# A computed antibody Fv against a bacterial FeoA protein

Target, ferrous iron transport protein A (FeoA) from bacteria: MDKKSAQNIEKPDTGSKSPESLKPLSDLPRESRAIVRYLRGGRGFSARLASMGVTPGVEVTVLQNFGRGPMIVTVRDTRIALGRGEAHKVLVEAL

Starting antibody Fv, VH then VL: VH: DVQLQESGPSLVKPSQTLSLTCSVTGDSVSSEDWSWIRKFPGNRLEYMGFVDFGGDTHYNPSLKSRISITRDTSKNQYYLDLNSVTTEDTATYYCANLLTGYWGQGTLVTVSA VL: DIVLTQSPATLSVTPGNSVSLSCRASQSDRIFIHWYQQKSHESPRLLIKYNRILASGIPSRFSGSGSGTDFTLSINSVETEDFGMYFCQQLNNDTYTFGGGTKLEIK

In silico complex, binder last:
Amino acid sequence: MDKKSAQNIEKPDTGSKSPESLKPLSDLPRESRAIVRYLRGGRGFSARLASMGVTPGVEVTVLQNFGRGPMIVTVRDTRIALGRGEAHKVLVEAL
Amino acid sequence: DVQLQESGPSLVKPSQTLSLTCSVTGDSVSSEDWSWIRKFPGNRLEYMGFVDFGGDTHYNPSLKSRISITRDTSKNQYYLDLNSVTTEDTATYYCANLLTGYWGQGTLVTVSA
Amino acid sequence: DIVLTQSPATLSVTPGNSVSLSCRASQSDRIFIHWYQQKSHESPRLLIKYNRILASGIPSRFSGSGSGTDFTLSINSVETEDFGMYFCQQLNNDTYTFGGGTKLEIK
């Protein structure tokens, strides 16, 4: 199990922004653009998000975030609804 | 605003099942992950488990043989059942959303003969 | 599983001074830490999420930092309302763990 990465000892900028710039998708306001970096749920959560195209490296745009209820985002021009519990666990790098 | 409130007995006898209810207002129990946490005497916190937005459950491995977390979306409540309690289960029990930081006020449950 | 070790167990401070509280994970540099405050007879209050993000409504004198296995909660210019217990919590693959806590008390 990879509980650690040698990359985390070095500067975080191995061709991308620092891990310290990450935030949960649920924190992003409408019209925000972001890149998915980590999915922090279990195996079933990751598989479900992957089936909807939400995988590391993918750009998402927030269409709706009222702070409660589902978030609506676009991924590759497809609109998807994410439950709040899911959105909390999608760590992104805001653009 | 989201509010959580624990309810249930304050005294449970050893070997019985501890059953608690968390009532959620200001949000839907089906839209978030909802946890149970307990604080032992001596200020130690222990995560017990949660039910996710889809209804699946996740448990602390140390409790998995004794714990059940369920929900009722029509009442906007979720529940803790902890079987076969002993005096070591005496604690303050909280319902909470660990991802957003909303917690109930806590309820002390004493396990005593 | 991941163990979170908090130090010191108790920290005495005069209001107005700044402090740092430590949380060390037993493994994995992909650990994300939340920080909680719990005052006597109150529920825990989320201060910091995902290592460094200030939770809604939390004063800016609180900050989080750290990477790898070492994480820090800093409180600039401690106020009397800040005394109480502080817990770190890790979030990894639907598994949660709490540290043993640090008690912040008046010197």

## The site

Residues are numbered sequentially along each chain, so antibody numbers do not follow Kabat or a similar scheme. Every structure and binding effect described here is computed from predicted models; nothing has been measured.

The target's surface here is mixed. It offers basic residues (Arg40, Arg84, Lys89), acidic ones (Asp27, Glu86), a glycine loop (Gly41, Gly42) and greasy or aromatic patches around Pro24, Tyr38 and Leu91.

In the starting model, VH works mostly around target residues 84 to 89. VH Glu32 contacts the target's Arg84 and His88, VH Asp33 forms a salt bridge with Lys89, and VH Leu99 and Thr100 lie against His88. VL covers the rest. VL Phe32 sits on Tyr38, Arg40 and Leu91, VL Tyr50 reaches Pro24, Leu91 and His88, and VL Lys49 pairs with Asp27. Each mutant below is compared with the parent, meaning the best design so far.

## VL Asp29 to Glu with VL Asp94 to Trp

Both changes are in VL. Asp29, in CDR-L1, has no steady contact with the target. Asp94, in CDR-L3, packs against the target's Gly41, hydrogen-bonds to the backbone of Gly42 and forms a salt bridge with Lys89.

The double mutant is inferior by the score, so the starting design remains the parent. Trp94 keeps only packing on Gly42, while Glu29 still touches nothing steadily. Losing the negative charge opposite Lys89 is a likely cause, though the pair was not separated.

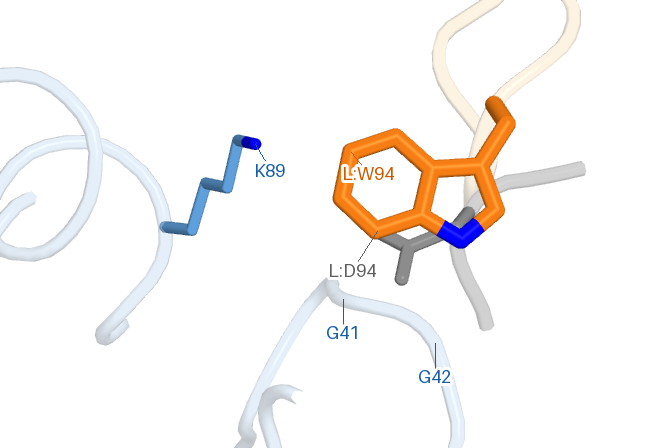
Close-up of VL Asp94 to Trp, with the old side chain gray, the new one orange and the target's Gly41, Gly42 and Lys89 blue. Throughout, dashed lines are the polar contacts of just the one model drawn; the discussion ignores those that don't recur across predictions.

## VL Asn51 to Ile

VL Asn51 belongs to CDR-L2 and makes no steady contact with the target in the parent.

This change is predicted to improve binding, and the mutant becomes the new parent. Ile51 makes no steady contact either, so the contacts leave the gain unexplained.

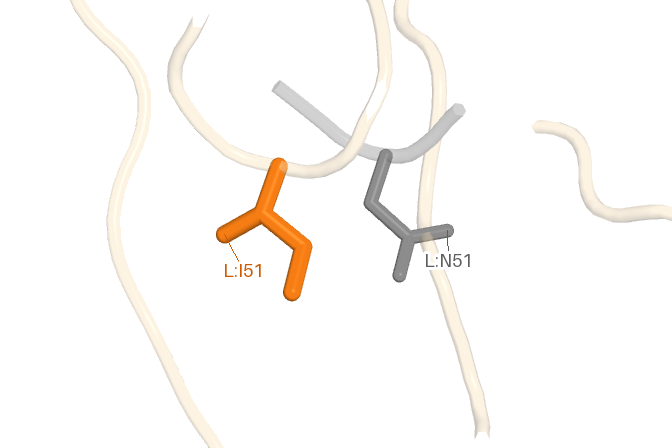
Close-up of VL Asn51 to Ile, where no target residue is close enough to be drawn.

## VH Gly26 to Gln

VH Gly26, in CDR-H1, uses its backbone to hydrogen-bond to the target's Arg68.

By the score, the mutant is on a par with the parent, which is kept. Gln26 makes the same backbone hydrogen bond. Since that contact does not depend on a side chain, the position probably tolerates the swap for that reason.

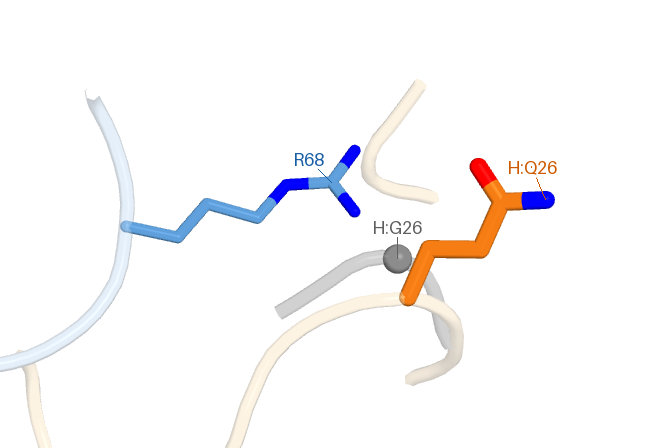
Close-up of VH Gly26 to Gln beside the target's Arg68.

## VL Phe32 to Ile

VL Phe32, in CDR-L1, packs against the target's Tyr38, Arg40 and Leu91.

The change is predicted to impair binding severely, and the parent stands. Ile32 retains packing on Arg40 but loses Tyr38 and Leu91. The smaller, non-aromatic side chain probably covers too little of this patch.

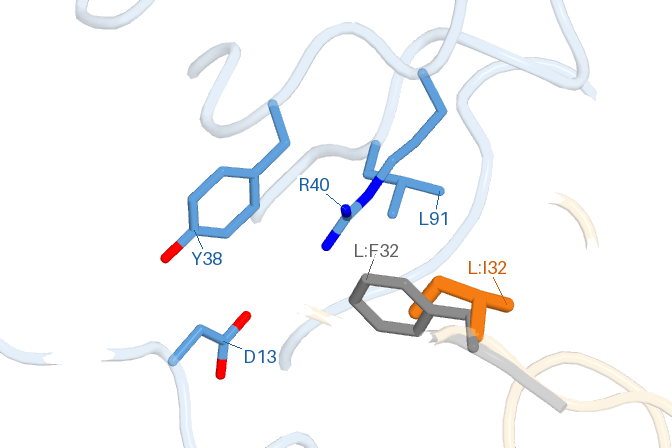
Close-up of VL Phe32 to Ile with the target's Asp13, Tyr38, Arg40 and Leu91.

## VL Arg30 to Tyr with VL Ile31 to Tyr

These neighbors sit in CDR-L1. VL Arg30 makes a backbone hydrogen bond to the target's Arg40; VL Ile31 has no steady contact.

Together the changes are predicted to diminish binding, so neither is carried forward. The pose shifts: Tyr30 now packs on the target's Lys11, Tyr31 still lacks a steady contact, and VL Ile51 and Arg52 move onto Pro19. The loss of the hydrogen bond to Arg40 may contribute, but the two tyrosines cannot be judged separately.

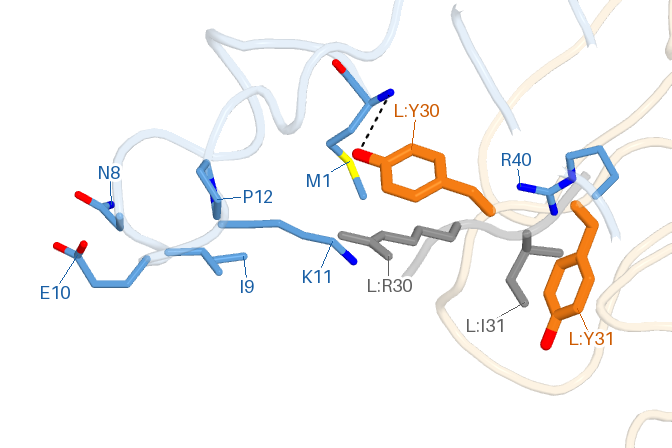
Close-up of VL Arg30 to Tyr and Ile31 to Tyr with the target's Met1, Asn8, Ile9, Glu10, Lys11, Pro12 and Arg40.

## VL Asn93 to Gly

VL Asn93, in CDR-L3, makes only slight contact with the target's Gly42.

The score barely distinguishes this mutant from the parent, which is retained. Gly93 lightly meets Arg40, Gly41 and Gly42, and VL Leu91 gains packing on the target's Lys89. A side chain that contributes so little is probably easy to remove.

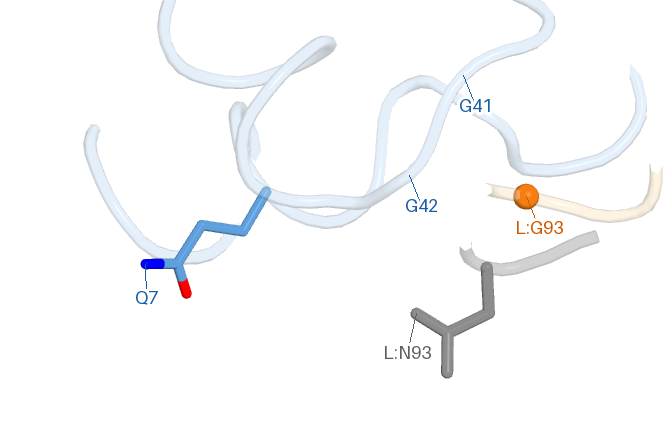
Close-up of VL Asn93 to Gly with the target's Gln7, Gly41 and Gly42.

## VH Phe53 to Leu with VL Tyr50 to His

VH Phe53, in CDR-H2, packs on the target's Glu86. VL Tyr50, in CDR-L2, packs on Pro24 and Leu91, and its side chain hydrogen-bonds to the backbone of His88.

This double mutant is inferior by the score, and the parent is unchanged. In a shifted pose, Leu53 packs on Gly85 and Glu86, while His50 turns to Leu22 and Pro24. VH Ser31 and Glu32 lose hydrogen bonds to Gly85 and His88, respectively. The smaller His50 may fail to hold Tyr50's place, but the contribution of Leu53 remains open.

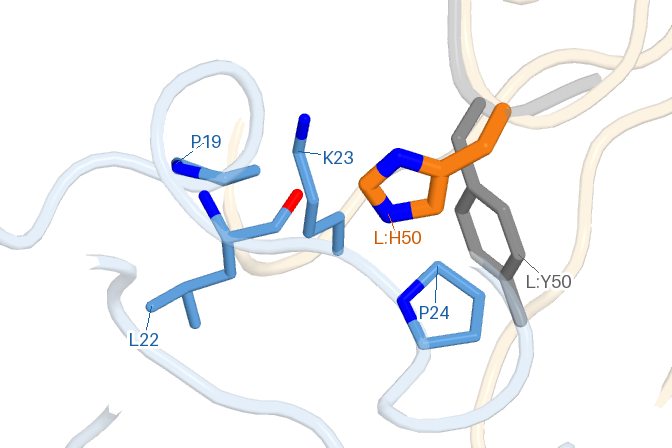
Close-up of VL Tyr50 to His, the old binder laid onto the new pose, with the target's Pro19, Leu22, Lys23 and Pro24.

## VH Leu99 to Trp with VH Thr100 to Pro

Both residues belong to CDR-H3. VH Leu99 packs on the target's His88 and Lys89, and VH Thr100 packs on His88.

The pair is predicted to impair binding; the parent remains in place. Trp99 reaches Pro24 and His88 but leaves Lys89, and Pro100 has no steady contact. The hydrogen bonds from VH Ser31 to Gly85 and from VH Glu32 to His88 also disappear. The bulk of Trp may disturb this region, although Pro100 could be equally responsible.

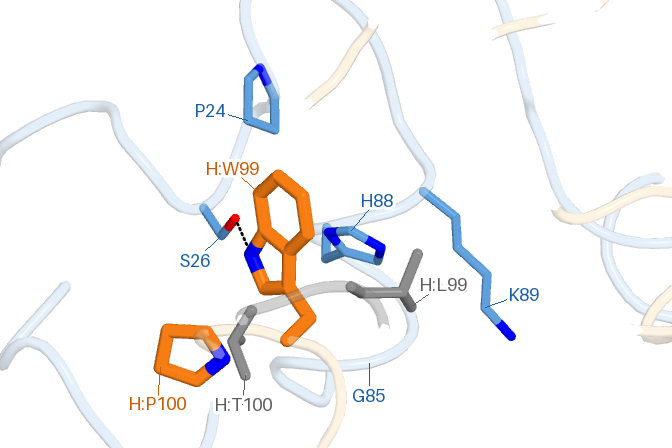
Close-up of VH Leu99 to Trp and Thr100 to Pro with the target's Pro24, Ser26, Gly85, His88 and Lys89.

## VH Leu99 to Ile with VL Asn93 to Gly

VH Leu99 again starts on the target's His88 and Lys89, and VL Asn93 only grazes Gly42.

The combination is predicted to diminish binding and is not adopted. Ile99 keeps both packing partners, and Gly93 sits lightly near Arg40, Gly41 and Gly42. Backbone hydrogen bonds from VH Gly26 to Arg68 and from VH Ser31 to Arg84 are lost. Because Asn93 to Gly alone is nearly neutral, suspicion falls on Ile99, perhaps through its different shape, or on the combination.

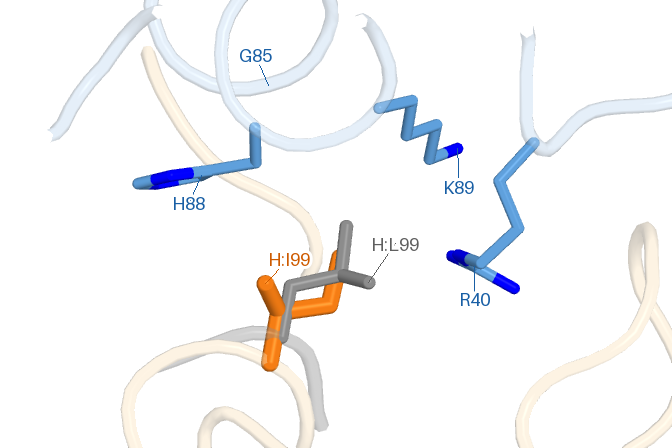
Close-up of VH Leu99 to Ile with the target's Arg40, Gly85, His88 and Lys89.

## VH Ser31 to Glu with VL Phe32 to Tyr

VH Ser31, in CDR-H1, makes backbone-to-backbone hydrogen bonds with the target's Arg84 and Gly85. VL Phe32 packs on Tyr38, Arg40 and Leu91.

By the score the double mutant is inferior, leaving the parent as it was. Tyr32 preserves Phe32's packing and adds contacts with Pro19, including a hydrogen bond to its backbone. Glu31 keeps the bond with Arg84, loses the one with Gly85 and engages Gly69, while VH Gly26 releases Arg68. Disturbed CDR-H1 contacts may outweigh the additions, but the changes are not separated.

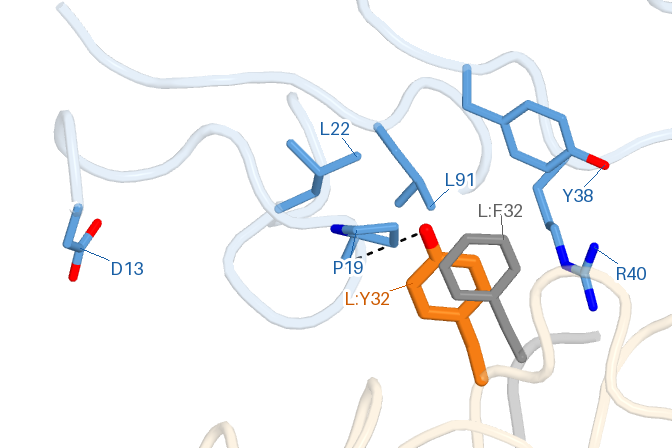
Close-up of VL Phe32 to Tyr with the target's Asp13, Pro19, Leu22, Tyr38, Arg40 and Leu91.

## VH Asp27 to Gln with VL Lys49 to Tyr

VH Asp27, in CDR-H1, lightly meets the target's Arg68 and Gly69. VL Lys49, a framework residue, forms a salt bridge with the target's Asp27.

The score is essentially level, and the parent is kept. Tyr49 replaces the salt bridge with a hydrogen bond to Asp27 and packing on Asp27 and Pro24. Gln27 lies lightly near Arg84, and VH Leu99 gains Gly85, but VH Gly26, Ser31 and Glu32 lose hydrogen bonds to Arg68, Gly85 and His88. Tyr49's new contacts may offset some of these losses.

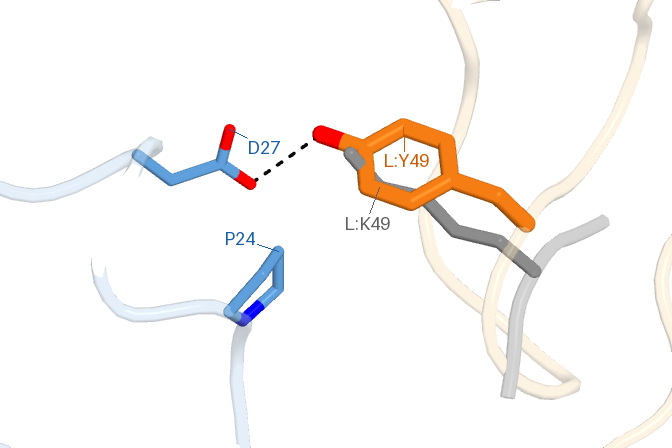
Close-up of VL Lys49 to Tyr with the target's Pro24 and Asp27.

## VH Thr100 to Leu

VH Thr100, in CDR-H3, packs on the target's His88.

This single change is predicted to impair binding greatly, so Thr100 stays. Leu100 still packs on His88, and the listed contacts do not account for the drop. The larger, wholly nonpolar side chain may simply fit poorly.

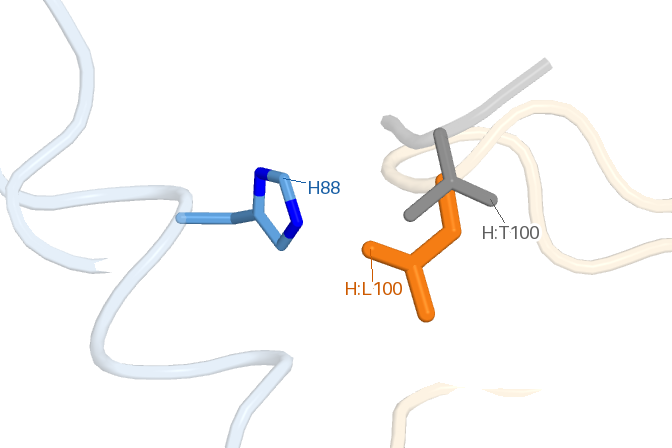
Close-up of VH Thr100 to Leu beside the target's His88.

## VL Arg30 to Trp

The parent's VL Arg30 contacts the target's Arg40 through a backbone hydrogen bond.

Trp30 leaves the score about where it was, and the parent is not replaced. The pose shifts as Trp30 packs on Thr14, Pro19, Leu22 and Tyr38. VL Ile51 gains Pro19 and VL Leu91 gains Arg40, but VH Ser31, VL Phe32 and VL Asp94 lose contacts with Arg84, Arg40 and Gly42. The large aromatic surface probably gains about as much as the rearrangement costs.

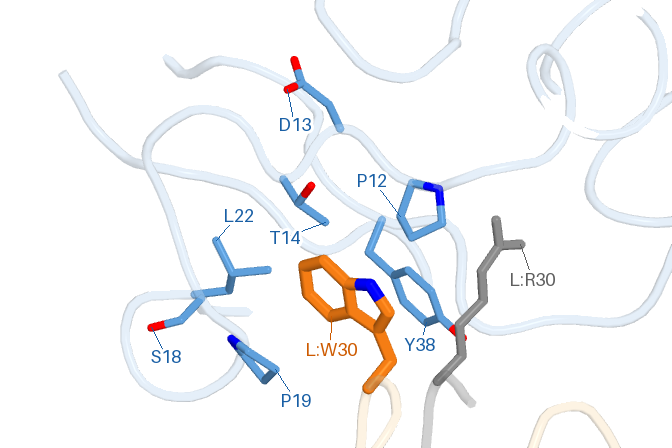
Close-up of VL Arg30 to Trp with the target's Pro12, Asp13, Thr14, Ser18, Pro19, Leu22 and Tyr38.

## VH Glu32 to Arg

VH Glu32, in CDR-H1, packs on the target's Arg84 and His88 and hydrogen-bonds to His88.

The mutant is far inferior by the score, and the parent holds. The model no longer settles on a dependable arrangement, so no new contacts can be read. Placing a positive charge near Arg84 probably creates repulsion.

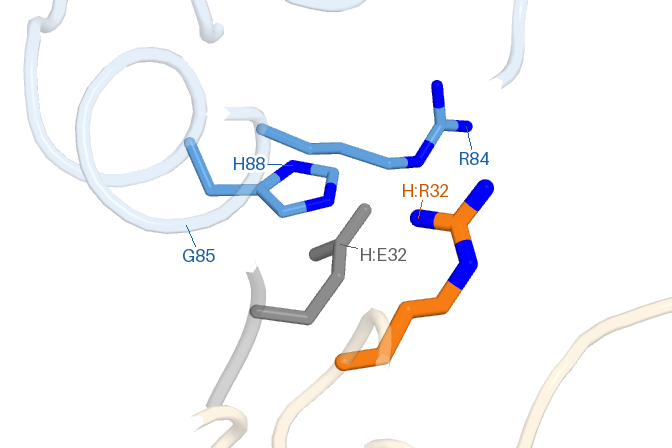
Close-up of VH Glu32 to Arg with the target's Arg84, Gly85 and His88.

## VL Arg30 to Asp

VL Arg30 is still the parent's residue here, with its backbone hydrogen bond to the target's Arg40.

Asp30 is predicted to boost binding, and this mutant becomes the parent. The backbone hydrogen bond survives, and Asp30 also packs on Tyr38. An acidic side chain probably suits the neighborhood of Arg40 better than another positive charge.

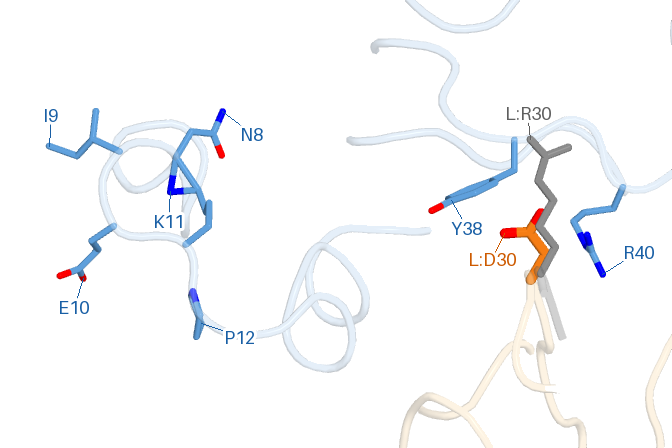
Close-up of VL Arg30 to Asp with the target's Asn8, Ile9, Glu10, Lys11, Pro12, Tyr38 and Arg40.

## VH His58 to Tyr

VH His58, in CDR-H2, has no steady contact with the target.

The change is predicted to diminish binding, and His58 is retained. Tyr58 has no steady contact either, so the contacts offer no explanation.

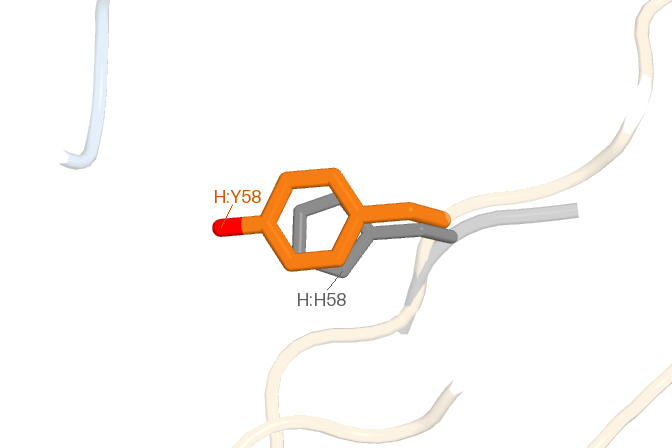
Close-up of VH His58 to Tyr, where no target residue is close enough to be drawn.

## VH Phe53 to Ile with VL Ile31 to Val

VH Phe53 packs on the target's Glu86, while VL Ile31 has no steady contact.

The double mutant is superior by the score and becomes the parent. Ile53 still packs on Glu86, Val31 lightly meets Arg40, and VL Tyr50 gains packing on Arg40. That added packing may help, but the credit cannot be divided between the two changes.

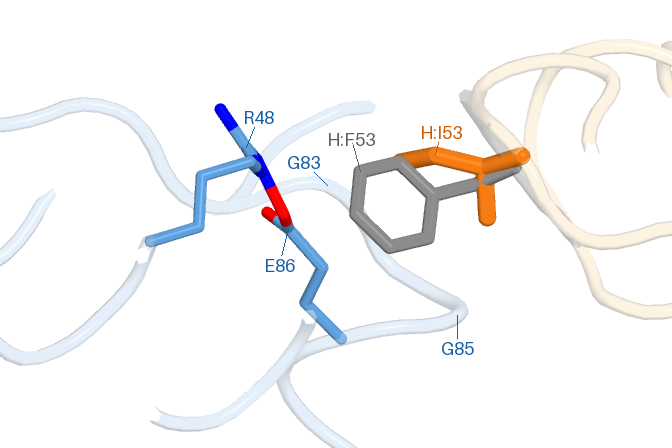
Close-up of VH Phe53 to Ile with the target's Arg48, Gly83, Gly85 and Glu86.

## VL Lys49 to Arg

VL Lys49 forms its salt bridge with the target's Asp27.

Arg49 is predicted to impair binding, so Lys49 is kept. The salt bridge persists and VL Phe32 gains Leu22, but VL Tyr50 loses its packing on Arg40. The bulkier Arg may disturb its surroundings even though the charge is conserved.

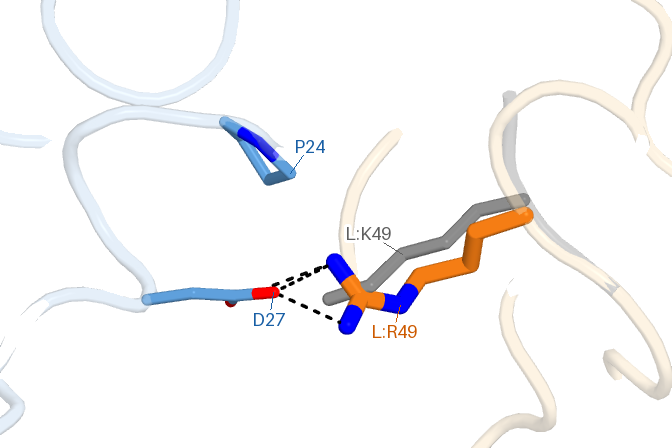
Close-up of VL Lys49 to Arg with the target's Pro24 and Asp27.

## The final design

The best design combines VL Asn51 to Ile, VL Arg30 to Asp, VH Phe53 to Ile and VL Ile31 to Val. It is predicted to bind far better than the starting Fv, with a confident modelled interface in which VL Asp30 also forms a salt bridge with the target's Arg40.

Final antibody Fv, VH then VL: VH: DVQLQESGPSLVKPSQTLSLTCSVTGDSVSSEDWSWIRKFPGNRLEYMGFVDIGGDTHYNPSLKSRISITRDTSKNQYYLDLNSVTTEDTATYYCANLLTGYWGQGTLVTVSA VL: DIVLTQSPATLSVTPGNSVSLSCRASQSDDVFIHWYQQKSHESPRLLIKYIRILASGIPSRFSGSGSGTDFTLSINSVETEDFGMYFCQQLNNDTYTFGGGTKLEIK

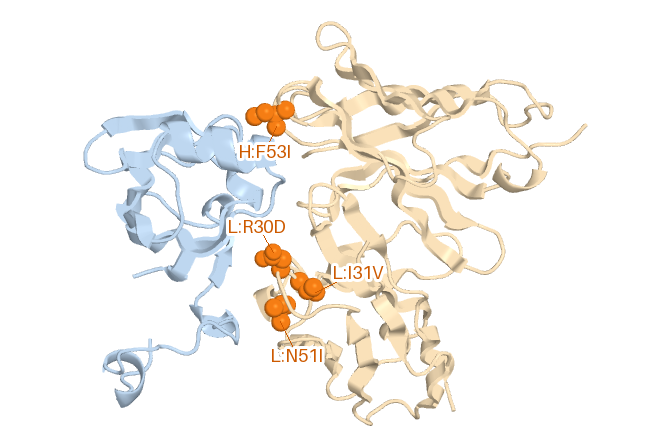
The whole final complex, with the target pale blue, the binder pale orange and the side chains that differ from the start shown as orange spheres.

## What this target wants from a binder

The predictions favor matching charge around the target's basic residues. VH Glu32 should stay acidic near Arg84 and His88, and VL position 30 does best with Asp near Arg40; Trp is merely neutral there. VL Asp94 also looks worth keeping, though its replacement was tested only alongside another change. Opposite the target's Asp27, VL Lys49 is preferable to Arg, while Tyr appears tolerable in a paired mutant.

The greasy patch calls for an aromatic residue at VL position 32: Ile is strongly disfavored, and Tyr remains unresolved. VL Tyr50 looks valuable, but its swap to His was also paired. In CDR-H3, the predictions favor Leu at VH position 99, with some doubt, and Thr at VH position 100, where Leu is very costly.

VH position 53 accepts Ile in a successful pair, while the verdict on Leu is clouded by its partner. VH Gly26 and VL Asn93 tolerate change. VL Ile51 and VH His58 are favored without a visible contact to explain why, a reminder that a contact list is only part of the prediction.